Designing an antibody Fv against a Caldisericum exile DUF3783 protein

The starting design is an antibody Fv that lays its CDR-H3 loop across helices and a strand of the target, a DUF3783 domain-containing protein from Caldisericum exile.

Target: MAKKFLLLGNFTNEEIVKIMQKVKEVINIEDVIFATLTETVKEWKVKDWLKELEEEDAYFKKQKSNK

Starting design: VH: QVQLPESGPRLVKPSETLSLTCSVSGESIDDFFYAWTWIRQHPGKGLEWIGNIEYDGDTDYSPSLKTRLTISIDTSKNQFYLRLNSATAADTAVYYCARAILVLLFAHRLFKYFDVWGQGTTVTVSS VL: DIVMTQSPLSLPVTPGEPASISCRSSQSVQYRPDYNFLDWYLQKPGQSPQLLIYLASDRLSGVPDRFSGSGSGTYFTLKISRVEAEDVGVYYCMQSFTDPKTFGQGTKVEIK

This is the structural model for those sequences.
């Protein structure tokens, strides 16, 4: 199933938590990759950023299942 | 407001199991944004992270305690628990429960800082 | 394990004066340029620790703006622009970059 992306720019961590709580009421959050706009990614092409996000998501989900 | 009272026996005999309960009030512990954490403070020493548990039962343990340590969660009671087997005098400390809140690293949640703490409970391991 | 070393360990202050506490980590606690996983806690006498600063420089809601954090990589500083009597206690830095999460040994701030 294709992943959904929610990309968050210039929010505080406290705001991000509240936003994610509201998203949980609407959709299955396990289908969503949440990510923040950071100085590292500001100059990246969107396609490169989304590919990195999918790879990171897959890596950490694999590590969690191997515990 | 969110409160995290710790409870359990204050005196534990050597070789017995140290068991504590953290009762969470003011919010549900079944949210994916938090890790529920045990931290202790030894007499005359600083703070030591023990471990944490997420709502789905996923745990992270301090390597120095891992072989004796179990952290568990009961979302229906809004509680999480500490068991530390084979207690010794070195386990004498004030024990805190704490809420760890996430920081996003691109696509994943990491529980990085403790924004709410319990009042602490002193546990003494002594004959 | 990442060792966190605070300096000074004891800091007597006069109210109204500035105070500065440093924290060094034995390894970098920086993830990409974006995140420094270094937090500051205050434990007032007879109380539980309380969070002041997270991610090296972000002030928790409700913490007075006289508290500020800075630094990156392996060296971090907490500053109090004008110390008040209510600021006494033990200050701890903590790294959350890698497990086990580790605290500095503490800096006791007291009125002289």
């Amino acid at each position: 199933m294709a992943k959904k992306f929610l990309l968050l720019g210039n929010f505080t961590n406290e705001e991000i938590v509240k936003i994610m709580q509201k998203v949980k009421e609407v959709i299955n959050i396990e289908d969503v990759i949440f990510a923040t706009l950071t100085e590292t990614v500001k100059e990246w092409k969107v396609k490169d950023w989304l590919k990195e996000l999918e790879e990171e998501d897959a890596y950490f989900k694999k590590q969690k299942s191997n515990k | 407001q969110v409160q995290l009272p710790e409870s359990g026996p204050r005196l534990v005999k050597p070789s017995e199991t140290l068991s504590l309960t953290c009762s969470v009030s003011g919010e549900s512990i079944d949210d994916f944004f938090y890790a529920w954490t045990w931290i202790r403070q030894h007499p005359g020493k600083g703070l030591e992270w023990i471990g944490n548990i997420e709502y789905d039962g996923d745990t992270d343990y301090s390597p120095s305690l891992k072989t004796r340590l179990t952290i568990s969660i009961d979302t229906s009671k809004n509680q999480f628990y500490l068991r530390l087997n084979s207690a010794t005098a070195a386990d004498t400390a004030v024990y805190y429960c704490a809420r760890a809140i996430l920081v996003l690293l691109f696509a994943h949640r990491l529980f990085k800082y403790f924004d709410v703490w319990g009042q602490g409970t002193t546990v003494t391991v002594s004959s | 394990d990442i060792v966190m070393t605070q300096s000074p360990l004891s800091l007597p202050v006069t109210p109204g004066e500035p105070a500065s506490i440093s924290c060094r980590s034995s390894q970098s606690v920086q993830y990409r340029p974006d995140y420094n996983f270094l937090d500051w806690y205050l434990q007032k006498p007879g109380q539980s620790p309380q969070l002041l600063i997270y991610l090296a420089s972000d002030r928790l809601s409700g913490v007075p703006d006289r508290f500020s954090g800075s630094g990156s990589g392996t060296y971090f500083t907490l500053k109090i622009s004008r110390v008040e009597a209510e600021d006494v206690g033990v200050y701890y830095c903590m790294q959350s970059f890698t497990d086990p999460k580790t605290f500095g040994q503490g800096t006791k701030v007291e009125i002289k």

Numbering is sequential along each chain. Heavy-chain Leu104 rests on target Ile16, Met20, Phe34 and Thr36, and heavy-chain Phe106 on target Val41, Glu52, Leu53 and Glu56. CDR-H1 covers the helix around target Met20, CDR-H2 aspartates pair with target Lys64 and Lys67, and CDR-L1 supplies mostly polar contacts. All structures and binding effects here are predicted by a model, not measured in a laboratory.

1. Heavy-chain F32V/F33N/D58Y/L104M is predicted to be deleterious. The original Phe32, Phe33 and Leu104 all touch target Met20, while heavy-chain Asp58 pairs with target Lys67. The candidate cannot be placed reliably, so its contacts are unknown, though thinning the hydrophobic cover over Met20 is a plausible cost.

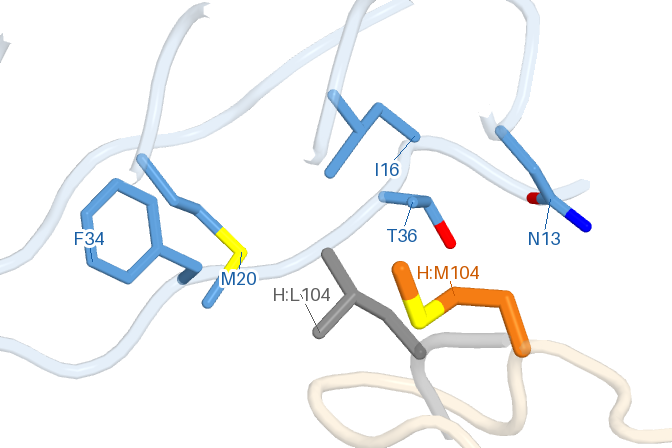
Heavy-chain L104M near target Ile16, Met20 and Phe34, with the old side chain gray, the new orange and target residues blue. Only one of the repeated predictions is pictured each time, with dashes for its possible hydrogen bonds; the text counts only contacts that most of the models share.

2. Heavy-chain F32Y with light-chain Y31H/D34S is less likely to bind, by the model. The swaps add a hydroxyl beside nonpolar target Met20 and Ile29, and shorten side chains that hydrogen-bond to target Glu56, Thr38 and Thr40. Either change could hurt, but no dependable complex emerges to show which.

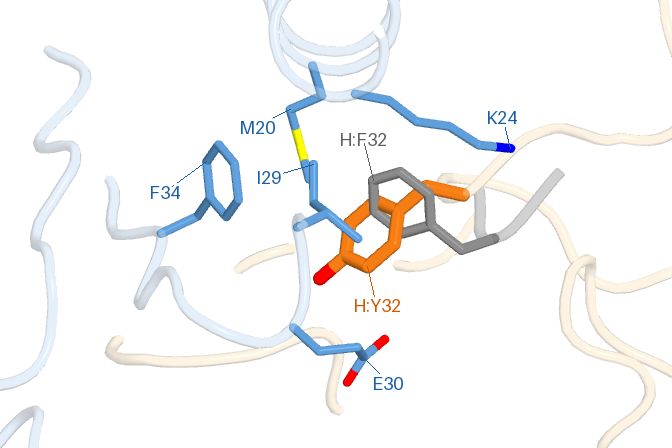
Heavy-chain F32Y near target Met20, Lys24 and Ile29.

3. For light-chain F37L, the predicted effect is positive, and this becomes the working design. Neither side chain holds a steady contact with the target. Elsewhere, heavy-chain Phe106 gains packing on target Trp49 and light-chain Arg32 gains a salt bridge to target Glu56, suggesting that the smaller residue helps indirectly by letting the loops settle.

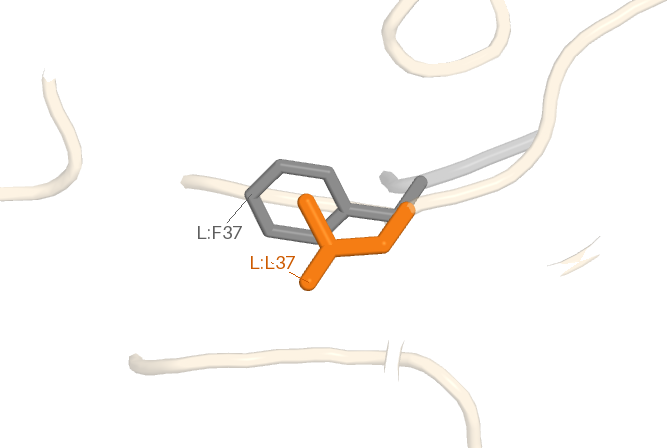
Light-chain F37L, with no target residue close enough to draw.

4. Heavy-chain F33V/Y55H/A107G is far superior by the score and is carried forward. Val33 keeps target Val17 and Gln21 but releases Met20 and Lys24, while heavy-chain Asp31 and Phe32 pick up target Gln21. Heavy-chain Gly107 gives up alanine's packing on target Leu53 and Glu56, yet keeps its backbone hydrogen bond to Glu56. Heavy-chain position 55 has no stable contact before or after. Smaller side chains may let the loops seat better, although no single swap can take the credit.

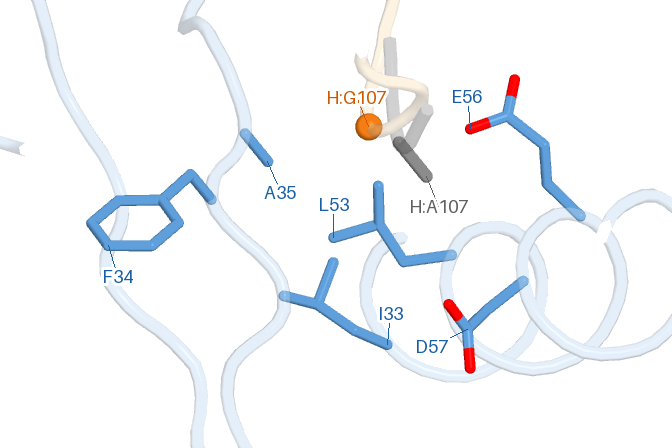
Heavy-chain A107G near target Ile33, Leu53 and Glu56.

5. Heavy-chain R109L is predicted to be strongly deleterious. In the working design, the arginine lies against target Met20, Ile29 and Phe34 and hydrogen-bonds to the backbone of Ile29 and Val32. Leucine retains only the Met20 contact. The site appears to reward both a long aliphatic stem and a tip that donates hydrogen bonds to backbone carbonyls.

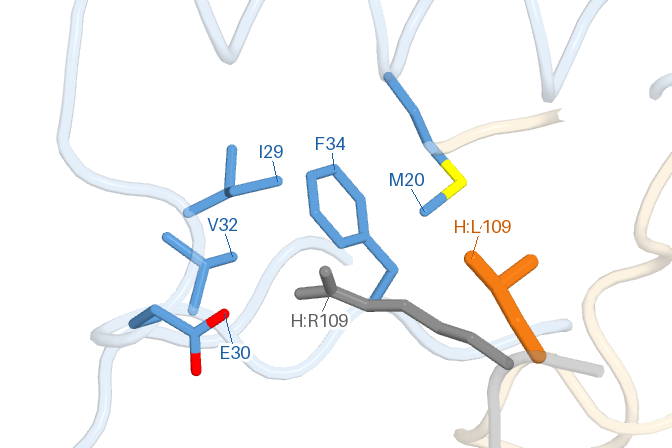
Heavy-chain R109L near target Met20, Ile29 and Val32.

6. Heavy-chain L102G with light-chain L60F/D99T has a negative predicted effect. Glycine preserves the backbone hydrogen bond to target Asn13 but cannot reach target Met20, which also loses heavy-chain Leu104. The light-chain positions make little or no contact either way, so uncovering the methionine is the likelier cause.

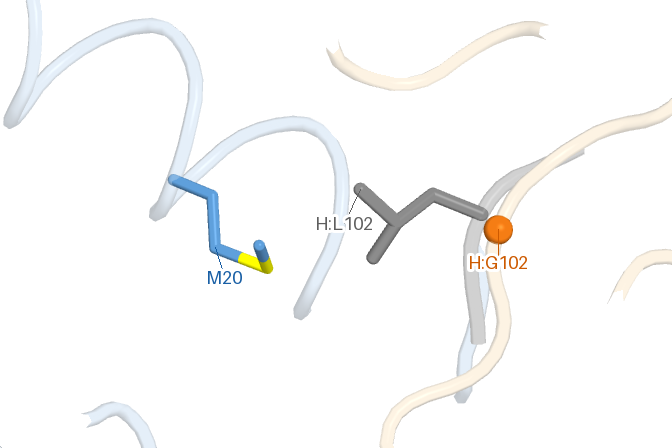
Heavy-chain L102G beside target Met20.

7. With heavy-chain I101R/L102Q/F106K/G107Y, the candidate is much less likely to bind, by the model. Its placement is too uncertain to read new contacts. The swaps put charged or polar groups where hydrophobic ones meet target Val17, Met20 and the pocket of Val41, Trp44, Trp49 and Leu53. Burying such groups usually costs hydration, and the tyrosine adds bulk as well.

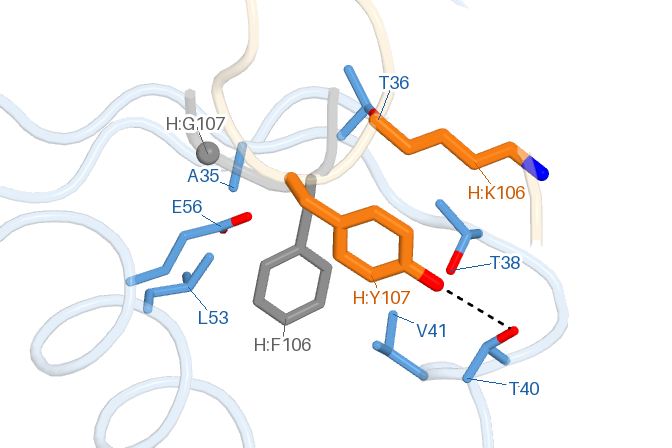
Heavy-chain F106K/G107Y near target Thr36, Val41, Leu53 and Glu56.

8. Heavy-chain Y34F/L102G/R109L is inferior by the score. Leu109 again keeps only target Met20, forfeiting arginine's hydrogen bonds, while heavy-chain Gly102 loses its hold on that methionine. Heavy-chain Phe34 merely grazes target Gln21, so the CDR-H3 losses probably dominate.

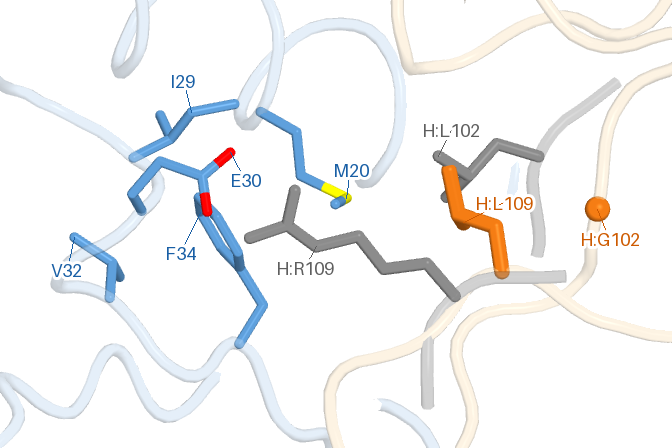
Heavy-chain R109L/L102G near target Met20, Ile29 and Phe34.

9. Light-chain L60N is predicted to be neutral and is not kept. Both side chains only brush target Glu14. Neighboring light-chain Ser61 loses its backbone hydrogen bond to that glutamate at no evident cost, suggesting a tolerant edge of the interface.

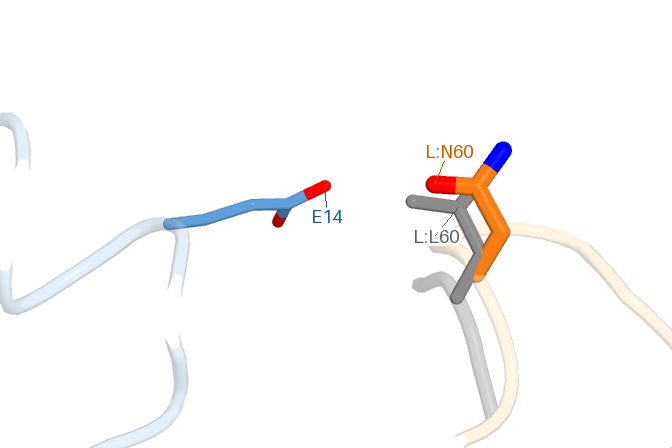
Light-chain L60N beside target Glu14.

10. Heavy-chain A100V/I101V with light-chain P33D/K101R is predicted to be beneficial and becomes the working design. Heavy-chain Val101 touches target Val17 more lightly than isoleucine does, light-chain position 33 still just skims target Thr40, and the other two make no lasting contact. Heavy-chain His108 gains packing on target Glu56, but other contacts go, including the backbone bond from heavy-chain Phe106 to target Thr36. The contacts do not explain the gain.

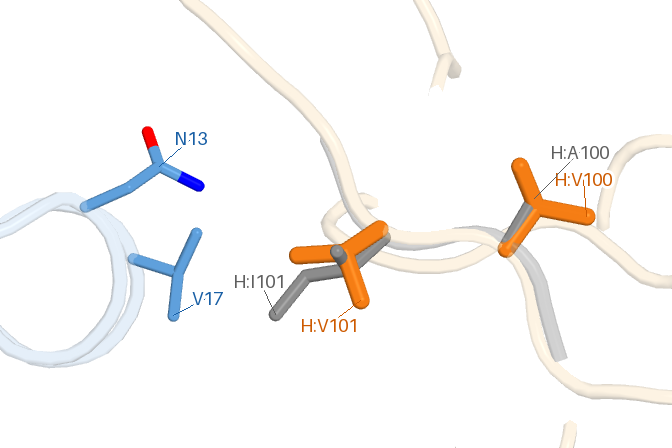
Heavy-chain I101V/A100V near target Asn13 and Val17.

11. Heavy-chain Y34F comes out about level by the score, leaving the working design unchanged. Tyrosine grazes target Gln21, and phenylalanine grazes Val17 as well. The hydroxyl seems to contribute little here.

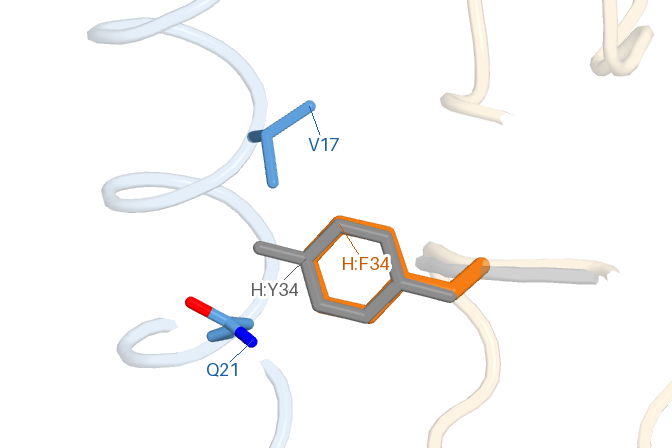
Heavy-chain Y34F near target Val17 and Gln21.

12. For heavy-chain Y34F/F114M with light-chain L60F, the predicted effect is neutral, and the swaps are not adopted. Light-chain Phe60 now rests against target Glu14, while the two heavy-chain positions remain marginal or out of contact. CDR-H3 regains backbone hydrogen bonds to target Thr36 and Glu56, so added contacts need not improve predicted binding.

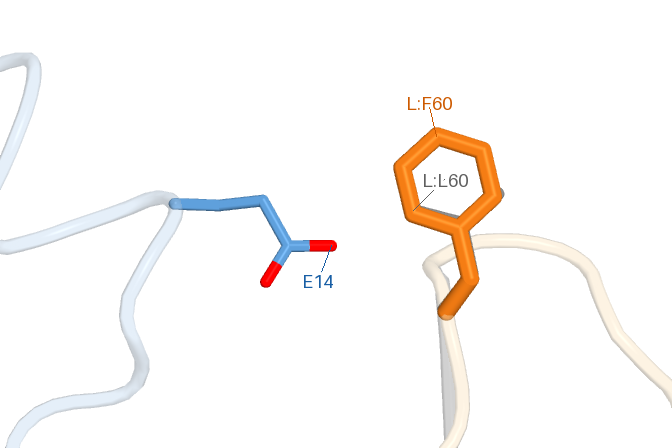
Light-chain L60F beside target Glu14.

13. Heavy-chain V103T/L104Y with light-chain Y35A is far inferior by the score. Heavy-chain Thr103 and Tyr104 both engage target Asn13, but the tyrosine loses leucine's contact with target Thr36. Light-chain Ala35 loses both the hydrogen bond to target Thr36 and the packing on Thr38. Heavy-chain Arg109 also sheds contacts with target Met20, Ile29 and Val32, perhaps displaced by the larger ring.

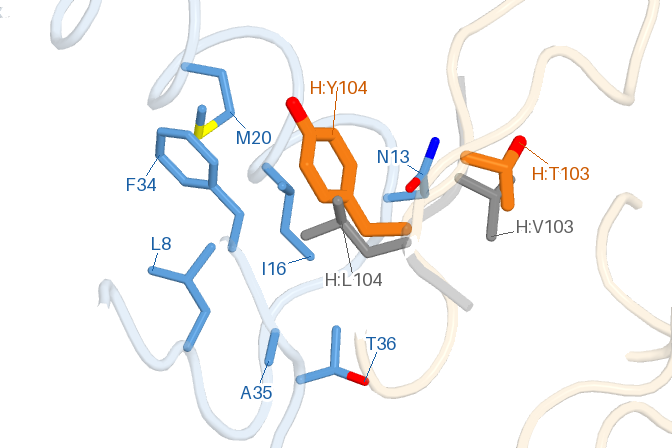
Heavy-chain L104Y/V103T near target Asn13, Ile16, Met20 and Phe34.

14. Heavy-chain G107I/Y113E with light-chain L60F has a strongly negative predicted effect. The isoleucine gains packing on target Ile33, Leu53, Glu56 and Asp57, but heavy-chain Phe106 leaves target Trp44, as though the loop were pushed aside. Heavy-chain Glu113 loses tyrosine's hydrogen bond and packing with target Asn13. Light-chain Phe60, against target Glu14, is tolerated in candidate 12, so suspicion falls on the heavy-chain swaps.

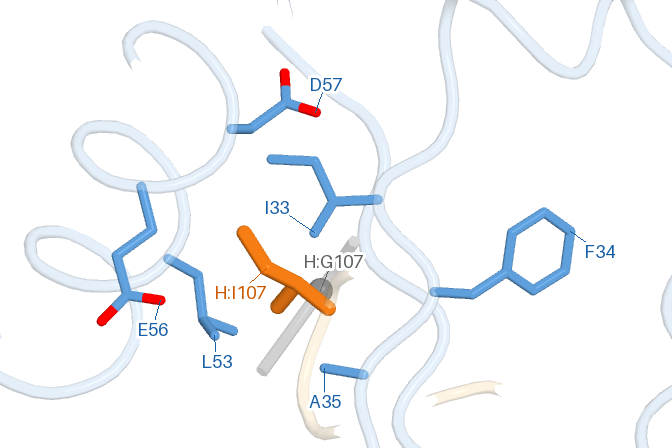
Heavy-chain G107I near target Ile33, Leu53, Glu56 and Asp57.

15. Heavy-chain Y34A/G107Y with light-chain Y35S/L60I is predicted to be highly deleterious. Heavy-chain Tyr107 settles on target Leu53 and Glu56 while its neighbor Phe106 loses target Trp44, Trp49 and Glu52. Light-chain Ser35 no longer holds target Thr36 or Thr38, and the other swaps alter only peripheral contacts. Crowding in CDR-H3 and the missing light-chain tyrosine may both contribute.

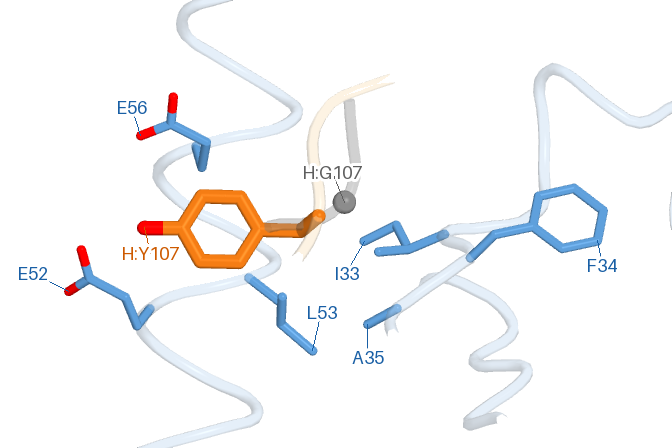
Heavy-chain G107Y near target Glu52, Leu53 and Glu56.

16. Heavy-chain V33F/L102G/R109W makes binding less likely, by the model. Tryptophan covers target Val17 and Met20 but lacks arginine's backbone hydrogen bonds and its salt bridge to target Glu30. Glycine again gives up target Met20. Heavy-chain Phe33 reaches more of the target, yet its neighbors Asp31 and Phe32 lose target Gln21, consistent with valine fitting that loop better.

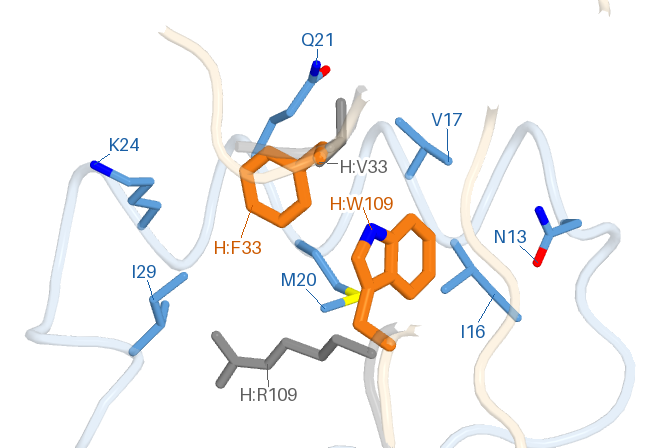
Heavy-chain R109W/V33F near target Val17, Met20, Gln21 and Ile29.

The best design is candidate 10, predicted to be far superior to the start. It carries heavy-chain F33V/Y55H/A100V/I101V/A107G and light-chain P33D/F37L/K101R.

Final design: VH: QVQLPESGPRLVKPSETLSLTCSVSGESIDDFVYAWTWIRQHPGKGLEWIGNIEHDGDTDYSPSLKTRLTISIDTSKNQFYLRLNSATAADTAVYYCARVVLVLLFGHRLFKYFDVWGQGTTVTVSS VL: DIVMTQSPLSLPVTPGEPASISCRSSQSVQYRDDYNLLDWYLQKPGQSPQLLIYLASDRLSGVPDRFSGSGSGTYFTLKISRVEAEDVGVYYCMQSFTDPRTFGQGTKVEIK

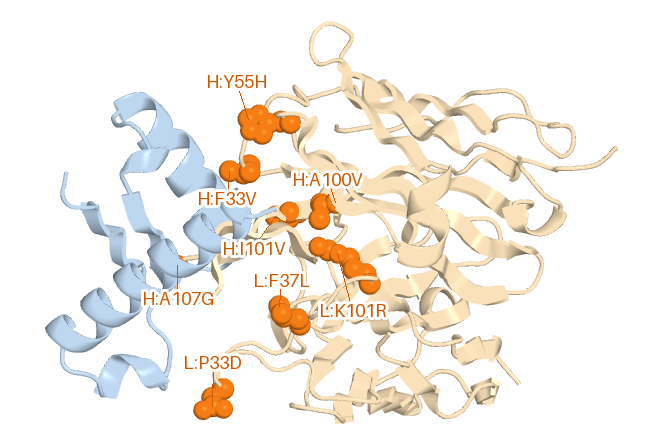
The final complex, with the target pale blue, the binder pale orange and side chains that differ from the start as orange spheres.

The predictions favor a binder that covers two hydrophobic patches. Around target Met20, that means aliphatic heavy-chain Leu102 and Leu104, with aromatic Phe32 and compact Val33 alongside. Against target Trp44, Trp49 and Leu53, it means the ring of heavy-chain Phe106, followed by a very small residue at 107. The clearest single preference is for heavy-chain Arg109, which combines packing with hydrogen bonds to the target backbone.

Around this core, the favored designs keep hydrogen-bonding tyrosines at light-chain 31 and 35 and heavy-chain 113, light-chain Asp34 against target Thr38 and Thr40, and light-chain Arg32 opposite target Glu52 and Glu56. Leucine is preferred to phenylalanine at light-chain 37, while light-chain 60 appears tolerant. The predictions argue against replacing heavy-chain Arg109 and, on the less direct evidence of combined swaps, against bulk at heavy-chain 107, glycine at heavy-chain 102, a small residue at light-chain 35, or charge in place of the hydrophobic anchors.